# Mutating an antibody Fv against a viral glutaredoxin

The target was glutaredoxin from Barbavirus barba19A.

Target sequence: MMKVELYSASFCSNCDTLKKIFNEINIDYDIIDIDAQPELTQQNRIRSLPTTIITTENIRLVEVGCKNKVFWLDLFKELIKE

Starting Fv, numbered sequentially along each chain: VH: QVQLQESGPGLVKPSETLSLTCTVSGGSSSISKYWWGWIRQPPGKGLEWIGSIFSNGTTEYNPSLKSRVTISVDTSKNQFSLKMNSMTAADTAVYYCARTEWTYNRGGNGRLTDYFAYWGQGTLVTVSS VL: QSALTQPPSVSGAPGQRVAISCTGSSAIIGDYNNVHWYQQLPRTAPKLLIYGNNKRPSGVPDRFSGSQSGTSASLVITGLQPEDEADYFCQSEDYNTDILVFGTGTKVTVL

Co-folded model of the target and the binder:
């Protein structure tokens, strides 16, 4: 099962853009607000926003930055194929 | 209030390994919520970050020291430790442990940055024959 | 050779204003980084004085203030007092490498 966690903050315009992209490509994801969950933010060593952590059974990926829609479509297509 | 206390030998011979422990106590003293750091200061000189650790064993090291340094944590004892191999006279310094906290710049696409909110008293380590 | 440079010393008479600069590359001091400051009284551990460029922790008098502009940060002490005689260090991190870096340190002398 693939888990997608998006680290964000209310002041972060690139985070809003990435939320829009994930919604457009129909990816299930959880929003982790860095002010609401500071311990998890520290534990995962989040340095910049947005940061996306994707976890599968065997893989953990950390993607920093907004990236474009094509990047995310290609990445998720590969992860779903396994 | 959280308190940090360094312990270990004050004298180490050249080429030997330094081993220090930081004991965390007082207040809400759970080690599991924070990153914890080691910093050193040669006499009369500035501060140098050695490395930091989180309770799950994840570490970050100053690249200039990484080949000689191991930081570890024992959450059951509320302790974290520093080992530094191959000590030389240049490693003579006061060694501090500290609790790391973070903040960010709200003026843009902010960067989360670390600072050292609470410090131990420090322990002098002299490297000498 | 620290990547954050401070003047070795500054001095002032009681009641005066002193400023301590902290300069570095744009990867270490810039729009995306925060600069933190520590006071170290003689033979004591450093103590957090300013974090996040300009925030004072509880118990730090408001005569201490911080700011950042371009590749430079500044610590200002107004109403200088004899107990302010100490070493002061800035600290940041390189945003490309996440290496934590302290400044070279500044000794403040109260005349």
């Amino acid at each position: 099962m693939m888990k997608v966690e998006l680290y964000s903050a209310s002041f972060c315009s690139n985070c809003d853009t990435l939320k829009k992209i994930f919604n457009e490509i129909n990816i299930d994801y959880d929003i982790i607000d860095i002010d609401a969950q500071p311990e998890l933010t520290q534990q995962n060593r989040i340095r910049s926003l947005p940061t996306t952590i994707i976890t599968t059974e065997n893989i953990r990926l950390v993607e920093v930055g907004c990236k474009n829609k094509v990047f995310w479509l290609d990445l998720f297509k590969e992860l779903i194929k396994e | 209030q959280v308190q940090l206390q360094e312990s270990g030998p004050g004298l180490v011979k050249p080429s030997e390994t330094l081993s220090l422990t930081c004991t965390v106590s007082g207040g809400s003293s759970s080690i599991s919520k924070y990153w914890w750091g080691w910093i050193r200061q040669p006499p009369g000189k500035g501060l140098e970050w050695i490395g930091s650790i989180f309770s799950n064993g994840t570490t970050e090291y100053n690249p200039s020291l990484k080949s000689r340094v191991t930081i570890s944590v024992d959450t059951s004892k509320n302790q974290f430790s520093l080992k530094m191999n191959s000590m030389t006279a240049a490693d003579t310094a006061v060694y501090y442990c500290a609790r790391t906290e973070w903040t960010y710049n709200r003026g843009g696409n902010g960067r989360l940055t670390d600072y050292f909110a609470y410090w131990g008293q420090g322990t002098l380590v002299t490297v000498s024959s | 050779q620290s990547a954050l440079t401070q003047p070795p010393s500054v001095s002032g008479a009681p009641g005066q204003r002193v400023a301590i600069s902290c300069t570095g590359s744009s990867a270490i001091i810039g729009d995306y980084n925060n600069v933190h400051w520590y006071q170290q009284l003689p033979r004591t551990a450093p103590k957090l004085l300013i974090y996040g460029n300009n925030k004072r922790p509880s118990g730090v008098p408001d005569r201490f203030s911080g700011s950042q502009s371009g590749t430079s940060a500044s610590l200002v002490i107004t109403g200088l007092q004899p107990e302010d005689e100490a070493d002061y260090f800035c600290q940041s991190e390189d945003y490309n490498t996440d290496i934590l870096v302290f400044g070279t340190g500044t000794k403040v002398t109260v005349l």

All structures and effects on binding came from comparing computer predictions, and none was measured.

## Step 1: Heavy-chain Glu60Trp

Heavy-chain Glu60, in CDR-H2, lay against target Arg45 and formed salt bridges with both Arg45 and Arg47. With tryptophan in its place, the antibody ended up with far better predicted binding, and this variant became the template.

Trp60 gave up the salt bridges but stayed against target Arg45, plausibly because a broad indole ring suits the flat, charged end of an arginine. In CDR-H3, heavy-chain Asn109 gained contact with target Cys12 and hydrogen bonds to Ser13, while heavy-chain Leu112 left target Ile34. Some of the benefit may therefore have been indirect.

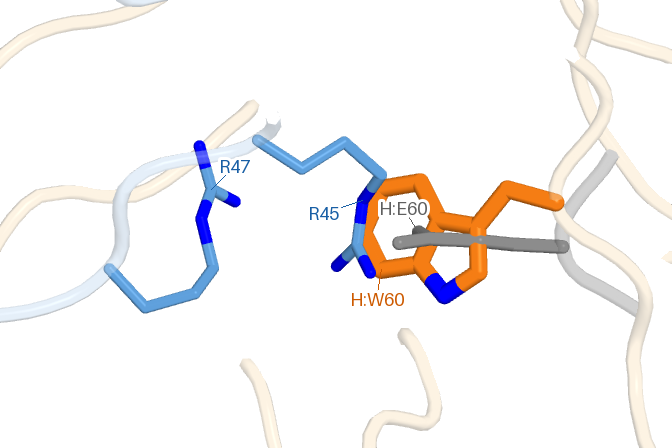
Heavy-chain Glu60Trp, with the old side chain in gray, the new one in orange, and target Arg45 and Arg47 in blue. The close-ups each come from a single predicted structure, whose polar contacts are dashed; the text goes by what most predictions agree on, which may be fewer bonds.

## Step 2: Heavy-chain Gly107Thr

Heavy-chain Gly107, in CDR-H3, had no lasting contact with the target. For threonine here, the model expected binding to fall below that of the Trp60 template.

Thr107 found no partner either. Heavy-chain Asn109 lost its hydrogen bond to the backbone of target Asn14, and light-chain Glu93 lost a salt bridge to target Arg45. A branched residue may have restricted a turn that positioned Asn109.

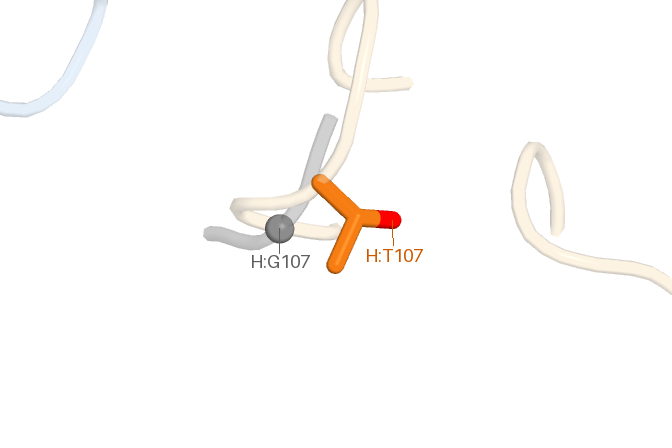
Heavy-chain Gly107Thr, with no target residue near enough to draw.

## Step 3: Heavy-chain Gly108Ala

The neighboring heavy-chain Gly108 also made no steady contact. The predicted effect of alanine on affinity was detrimental, and the template was kept.

Ala108 did not engage the target, and heavy-chain Asn109 lost its hold on target Cys12 and Ser13. Since only a methyl group had been added, the loop probably depended on the backbone freedom of glycine.

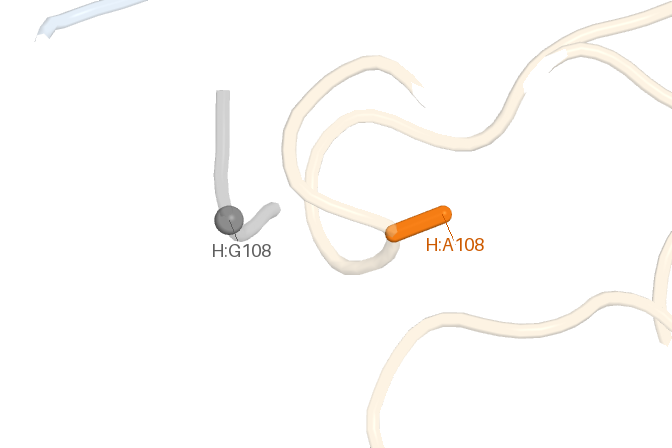
Heavy-chain Gly108Ala, with the old binder laid onto the new pose and no target residue within drawing range.

## Step 4: Heavy-chain Gly110Met

Heavy-chain Gly110, further along CDR-H3, shared a backbone-to-backbone hydrogen bond with target Leu49. Per the model, methionine probably impaired recognition severely, and it was not carried forward.

The variant could not be placed reliably on the target, leaving no contacts to interpret. One possibility was that such a close approach of two backbones accommodated a side chain poorly.

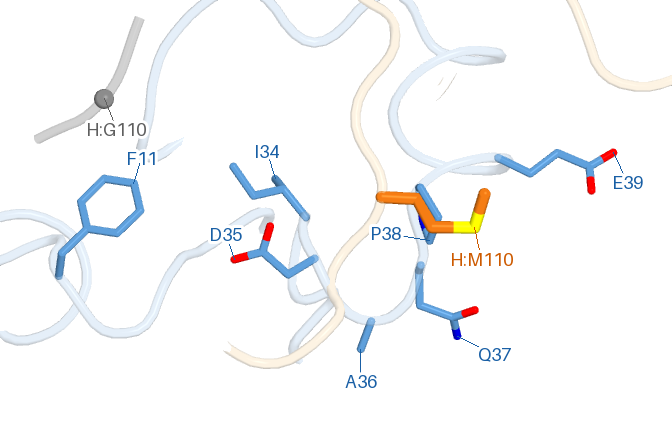
Heavy-chain Gly110Met laid onto the earlier design's pose, with target Phe11 and Ile34 through Glu39.

## Step 5: Heavy-chain Asn109Asp

Heavy-chain Asn109 touched target Cys12 and Asn14, and hydrogen-bonded to Ser13 and to the backbones of Ser13 and Asn14. When it was changed to aspartate, computed affinity fell.

Asp109 made none of those contacts. Its backbone instead bonded to that of target Leu49, replacing heavy-chain Gly110 in that role. Aspartate has nearly the shape of asparagine but is charged and lacks the amide donor, so this site likely preferred the neutral amide.

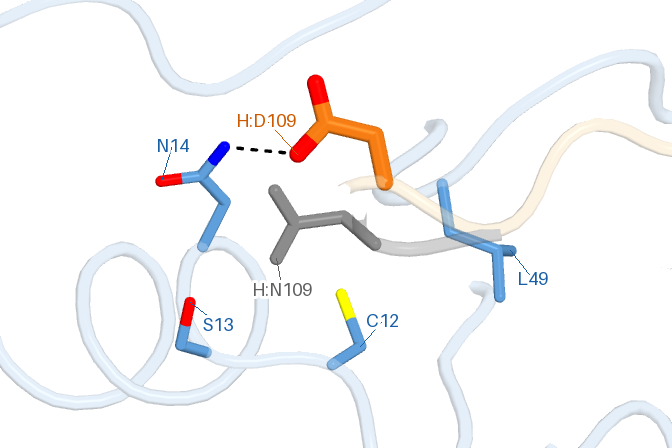
Heavy-chain Asn109Asp beside target Cys12, Ser13, Asn14 and Leu49.

## Step 6: Heavy-chain Leu112Phe

Heavy-chain Leu112, in CDR-H3, rested on target Ile46 and Arg47, with a main-chain hydrogen bond to Arg47. With phenylalanine, the antibody ended up binding worse in the prediction.

Phe112 kept those contacts and also reached target Ile34, Thr41 and Leu49. However, heavy-chain Trp102 came off target Pro38, heavy-chain Tyr104 no longer leaned on target Asp35, and light-chain Glu93 lost target Arg45. The larger ring seemed to win its contacts at its neighbors' expense.

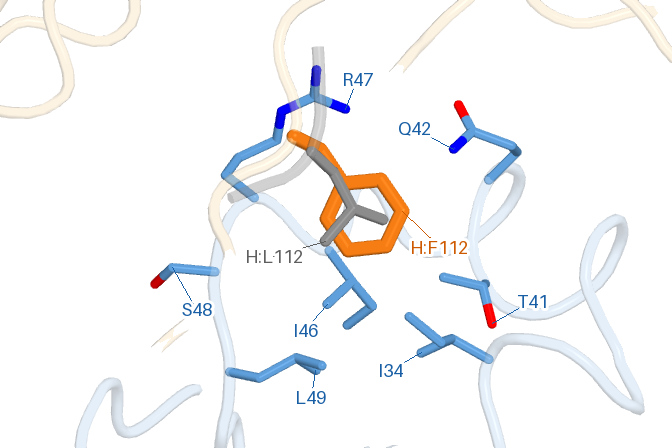
Heavy-chain Leu112Phe among target residues including Ile34, Thr41, Ile46, Arg47 and Leu49.

## Step 7: Heavy-chain Ser32Leu

Heavy-chain Ser32, in CDR-H1, had no consistent partner on the target. For leucine, the model expected binding to fall, so serine stayed.

Leu32 made no steady contact, although the adjacent heavy-chain Lys33 gained a salt bridge to target Glu39. The contacts did not explain the decline.

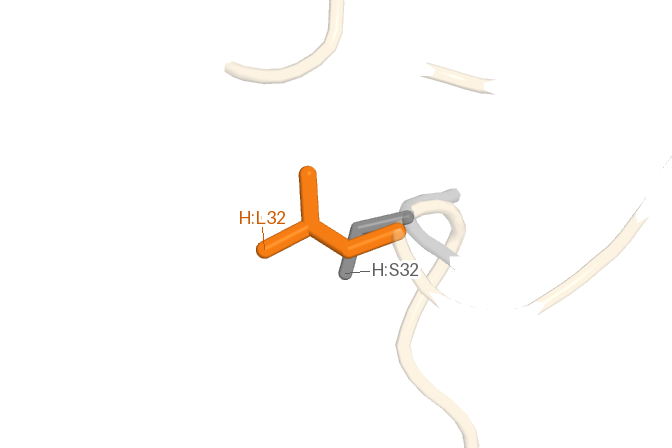
Heavy-chain Ser32Leu, with no target residue close enough to show.

## Step 8: Heavy-chain Arg106Asn

In the template, heavy-chain Arg106 of CDR-H3 lay against target Phe11. The modelled effect of asparagine on affinity was strongly detrimental.

Asn106 still touched target Phe11, and heavy-chain Arg111 gained contact with target Arg47. But heavy-chain Asn109 lost its hydrogen bonds to target Ser13, and heavy-chain Tyr104 its packing against target Asp35. Arginine's length may have supported the loop, and its charge may have suited Asp35, with which it had paired in the starting design.

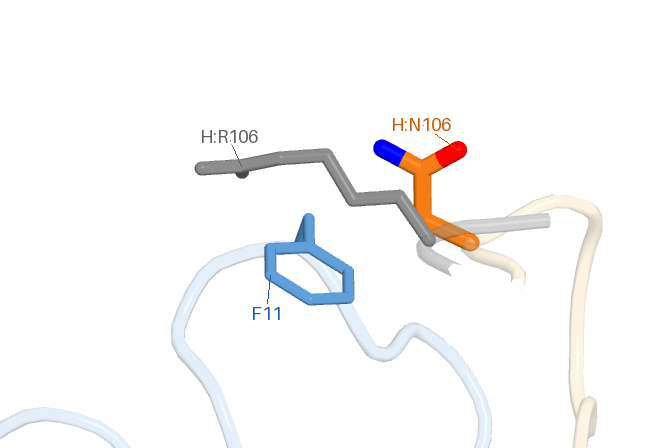
Heavy-chain Arg106Asn next to target Phe11.

## Step 9: Heavy-chain Thr113Leu

Heavy-chain Thr113, in CDR-H3, only grazed target Arg47. Its mutation to leucine lowered the predicted affinity.

Leu113 had no stable contact, yet the loop's aromatic residues changed partners. Heavy-chain Trp102 exchanged target Pro38 for Arg45, and heavy-chain Tyr104 gained target Thr41 while losing Phe11 and its hydrogen bond to Asp35. This suggested that threonine mattered mainly for the shape of the loop.

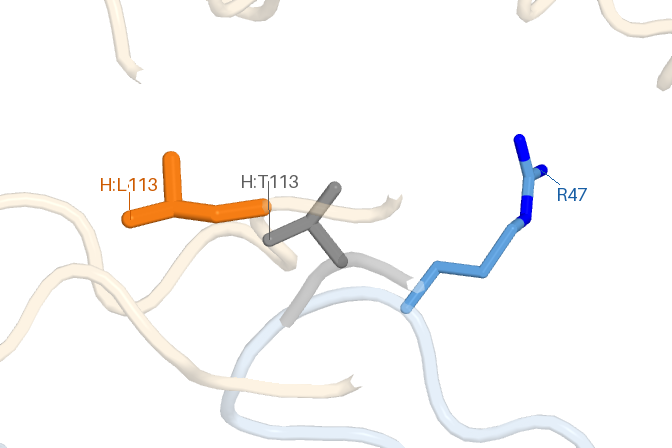
Heavy-chain Thr113Leu near target Arg47.

## Step 10: Heavy-chain Gly110Arg

This step put arginine at heavy-chain Gly110, the backbone partner of target Leu49. The antibody ended up with far worse predicted binding than the template.

Arg110 preserved the backbone bond and lay against target Cys12 and Leu49, and heavy-chain Arg111 and Leu112 also added contacts. Meanwhile, heavy-chain Asn109 lost target Cys12 and Ser13. The new side chain appeared to unseat Asn109, and the additions did not make up for it.

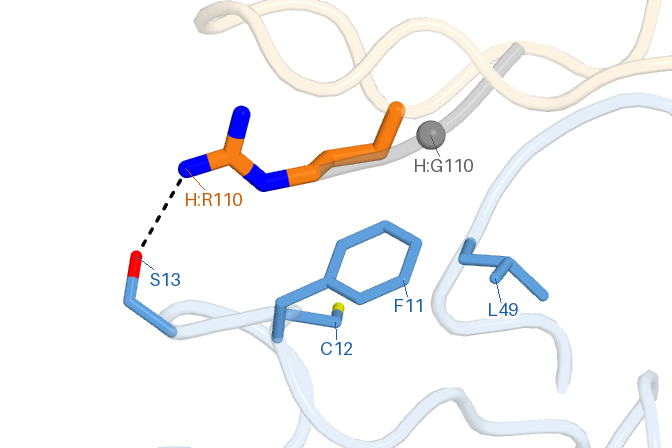
Heavy-chain Gly110Arg with target Phe11, Cys12, Ser13 and Leu49.

## Step 11: Heavy-chain Trp102Ala

Heavy-chain Trp102, in CDR-H3, covered Pro38 and Gln42 on a target helix. For alanine, the model expected binding to fall sharply.

Ala102 no longer reached the target, and heavy-chain Asn109 again lost target Cys12 and Ser13. Gains elsewhere, including a salt bridge from heavy-chain Arg106 to target Asp35, did not compensate. The indole probably both buried the helix surface and braced the rest of CDR-H3.

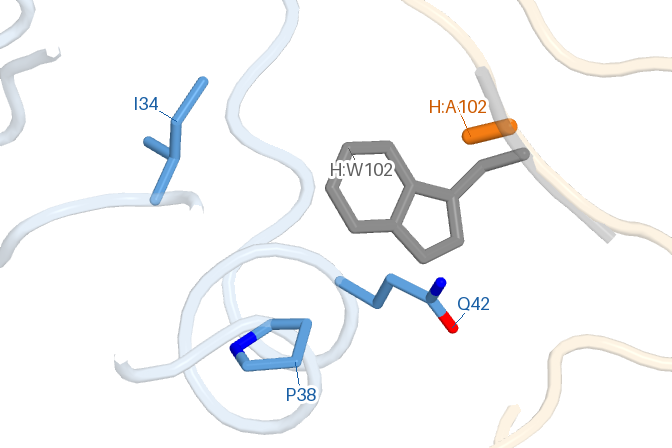
Heavy-chain Trp102Ala facing target Ile34, Pro38 and Gln42.

## Step 12: Heavy-chain Leu112Gly

This mutation removed the side chain with which heavy-chain Leu112 touched target Ile46 and Arg47. Per the model, it probably impaired recognition.

Gly112 retained only the backbone bond to target Arg47. Nearby contacts rearranged: heavy-chain Trp102 traded target Pro38 for Thr41, and heavy-chain Phe54 lost target Gln42. Taken with the phenylalanine result, this suggested a space best filled by a medium-sized hydrophobic side chain.

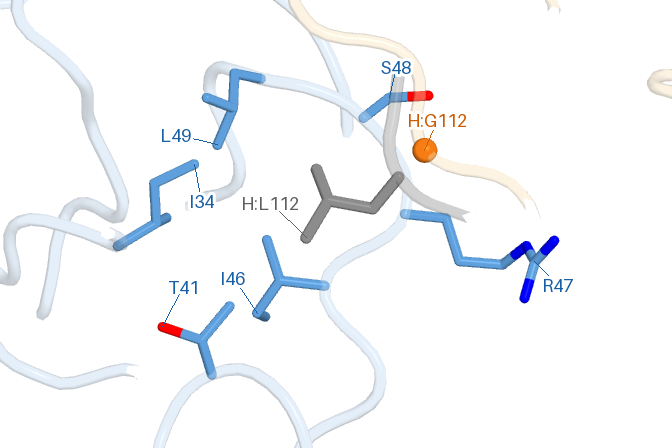
Heavy-chain Leu112Gly with target Ile34, Thr41 and Ile46 through Leu49.

## Step 13: Heavy-chain Gly110Ser

Here heavy-chain Gly110, bonded through its backbone to target Leu49, received a small polar side chain. The predicted effect of serine on affinity was severely detrimental.

Ser110 kept the bond and touched target Leu49, but heavy-chain Asn109 lost target Cys12 and Ser13, just as it had with arginine. Bulk alone was thus an unlikely explanation, and the loop may have needed a conformation that only glycine adopts easily.

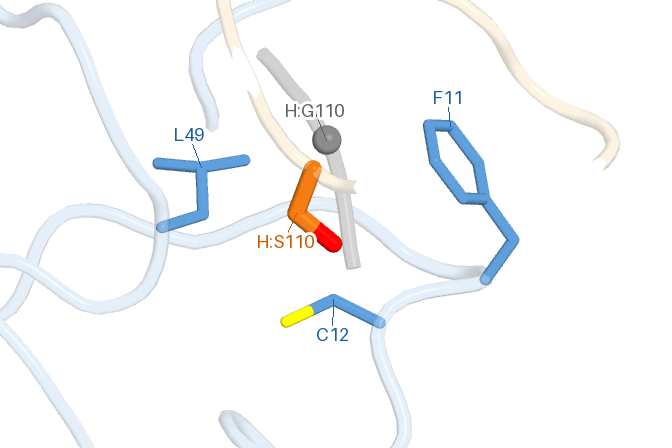
Heavy-chain Gly110Ser beside target Phe11, Cys12 and Leu49.

## Step 14: Heavy-chain Gly110Lys

Lysine placed a long, flexible, positive side chain at heavy-chain Gly110, opposite the backbone of target Leu49. With this mutation, computed affinity fell steeply.

Lys110 resembled arginine, keeping the backbone bond and contacting target Cys12 and Leu49 while heavy-chain Asn109 lost target Cys12 and Ser13. Heavy-chain Arg111 also came close to target Arg47, which may have added repulsion, but the recurring disturbance of Asn109 was the likelier cause.

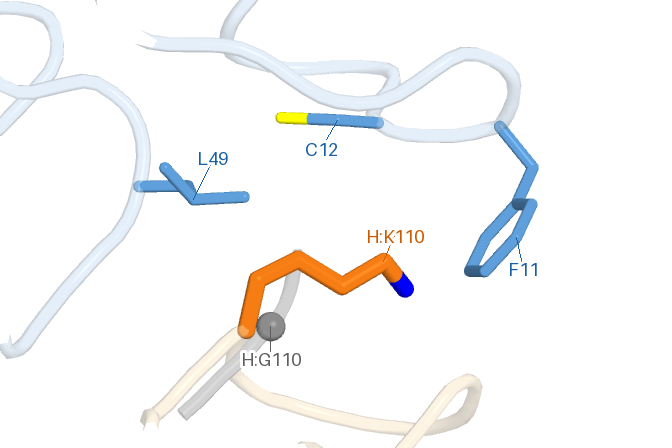
Heavy-chain Gly110Lys near target Phe11, Cys12 and Leu49.

## Step 15: Heavy-chain Leu112Ile

Heavy-chain Leu112, seated on target Ile46 and Arg47, was exchanged for its isomer. The antibody ended up with about the same predicted binding, and the template kept leucine.

Ile112 reproduced both the packing and the backbone bond, consistent with size and hydrophobicity mattering more than branching. Light-chain Glu93 lost its salt bridge to target Arg45 without evident cost, so that loss alone probably did not explain steps 2 and 6.

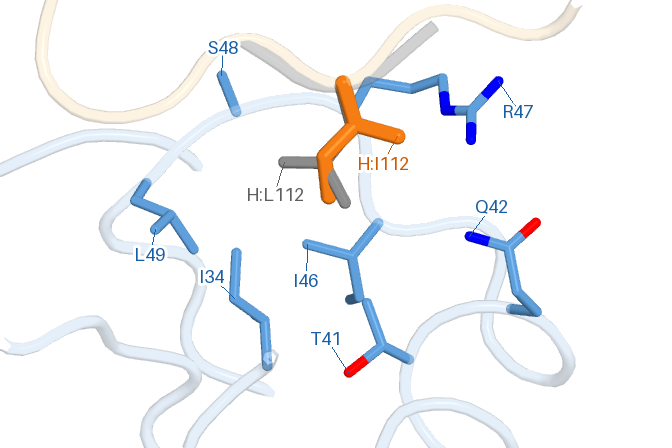
Heavy-chain Leu112Ile among target residues including Ile34, Ile46 and Arg47.

## Step 16: Heavy-chain Tyr104Val

Heavy-chain Tyr104, in CDR-H3, contacted target Phe11, Ile34 and Asp35 and hydrogen-bonded to Asp35. For valine, the model expected binding to rise, and Val104 joined Trp60 in the template.

Val104 touched only target Ile34, while heavy-chain Arg106 gained a salt bridge to target Asp35. The smaller residue may have preserved the useful hydrophobic contact while letting the arginine reach the carboxylate. That bridge had also appeared in steps 11 and 12, so it seemed to pay off only with the surrounding interface intact.

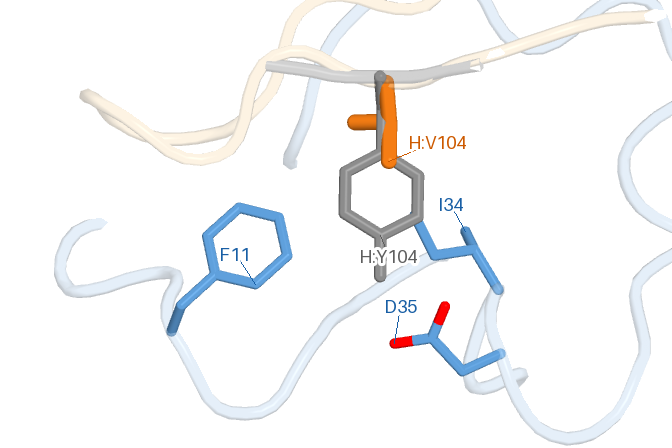
Heavy-chain Tyr104Val with target Phe11, Ile34 and Asp35.

## Step 17: Heavy-chain Trp60Pro

Heavy-chain Trp60 lay against target Arg45 in the new template. Per the model, proline probably impaired recognition greatly, so tryptophan was retained.

Pro60 made no steady contact, and the antibody shifted on the target. Heavy-chain Lys33 and Trp35 lost their packing against target Glu39 and Gln42, respectively, although heavy-chain Asn109 gained a hydrogen bond to target Asn14. Loss of the indole and proline's constraint on the backbone could both have contributed.

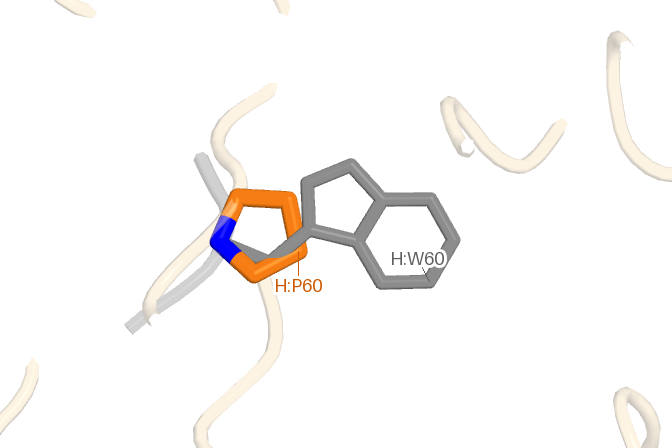
Heavy-chain Trp60Pro, with the old binder laid onto the new pose and no target residue near enough to draw.

## Step 18: Heavy-chain Gly110Met

Methionine was now tried with Val104 present, where heavy-chain Gly110 still bonded to the backbone of target Leu49. Through this mutation, predicted affinity fell far below the template's.

As in step 4, no reliable binding arrangement emerged, so contacts offered no explanation. The change at heavy-chain position 104 had apparently not relaxed the preference for glycine.

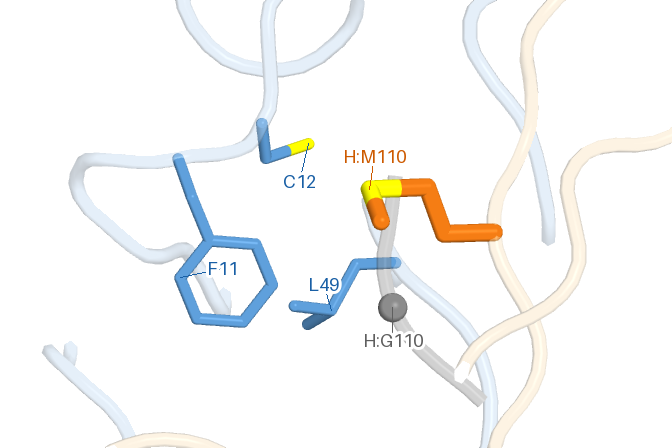
Heavy-chain Gly110Met with target Phe11, Cys12 and Leu49.

## The resulting design and what the target wants

The best design carried heavy-chain Glu60Trp and Tyr104Val. It was predicted to bind far better than the starting Fv, and its interface was modelled with confidence.

Final sequence: VH: QVQLQESGPGLVKPSETLSLTCTVSGGSSSISKYWWGWIRQPPGKGLEWIGSIFSNGTTWYNPSLKSRVTISVDTSKNQFSLKMNSMTAADTAVYYCARTEWTVNRGGNGRLTDYFAYWGQGTLVTVSS VL: QSALTQPPSVSGAPGQRVAISCTGSSAIIGDYNNVHWYQQLPRTAPKLLIYGNNKRPSGVPDRFSGSQSGTSASLVITGLQPEDEADYFCQSEDYNTDILVFGTGTKVTVL

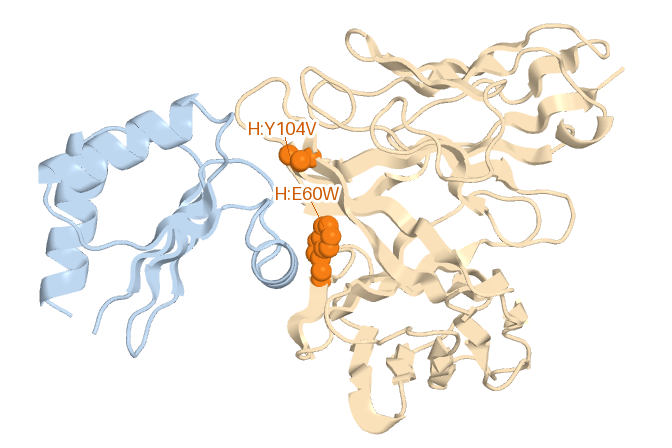
The final complex, with the target in pale blue, the antibody in pale orange, and heavy-chain Trp60 and Val104 as orange spheres.

The predictions favored aromatic residues over the target's surface from Pro38 to Arg45: heavy-chain Trp60 on target Arg45, and heavy-chain Trp102 on target Pro38 and Gln42. Near target Ile34 and Ile46 they favored modest aliphatic side chains, with valine at heavy-chain 104 and leucine or isoleucine at 112. They also favored heavy-chain Arg106 against target Phe11 and Asp35, and the neutral amide of heavy-chain Asn109 along target Cys12 to Asn14.

Heavy-chain Trp35 and Phe54 added contacts around target Gln42, while heavy-chain Asp114 and light-chain Glu93 and Asp98 supplied negative charge to target Arg45 and Arg47. None of these antibody positions was mutated, so their importance remained untested.

The predictions argued most consistently against a side chain at heavy-chain Gly110, where the loop met the backbone of target Leu49. They also disfavored the larger residues tried at heavy-chain 32, 107, 108 and 113, none of which gained a steady contact. Extra contacts were a poor guide to predicted affinity when they came at the expense of the existing fit of CDR-H3.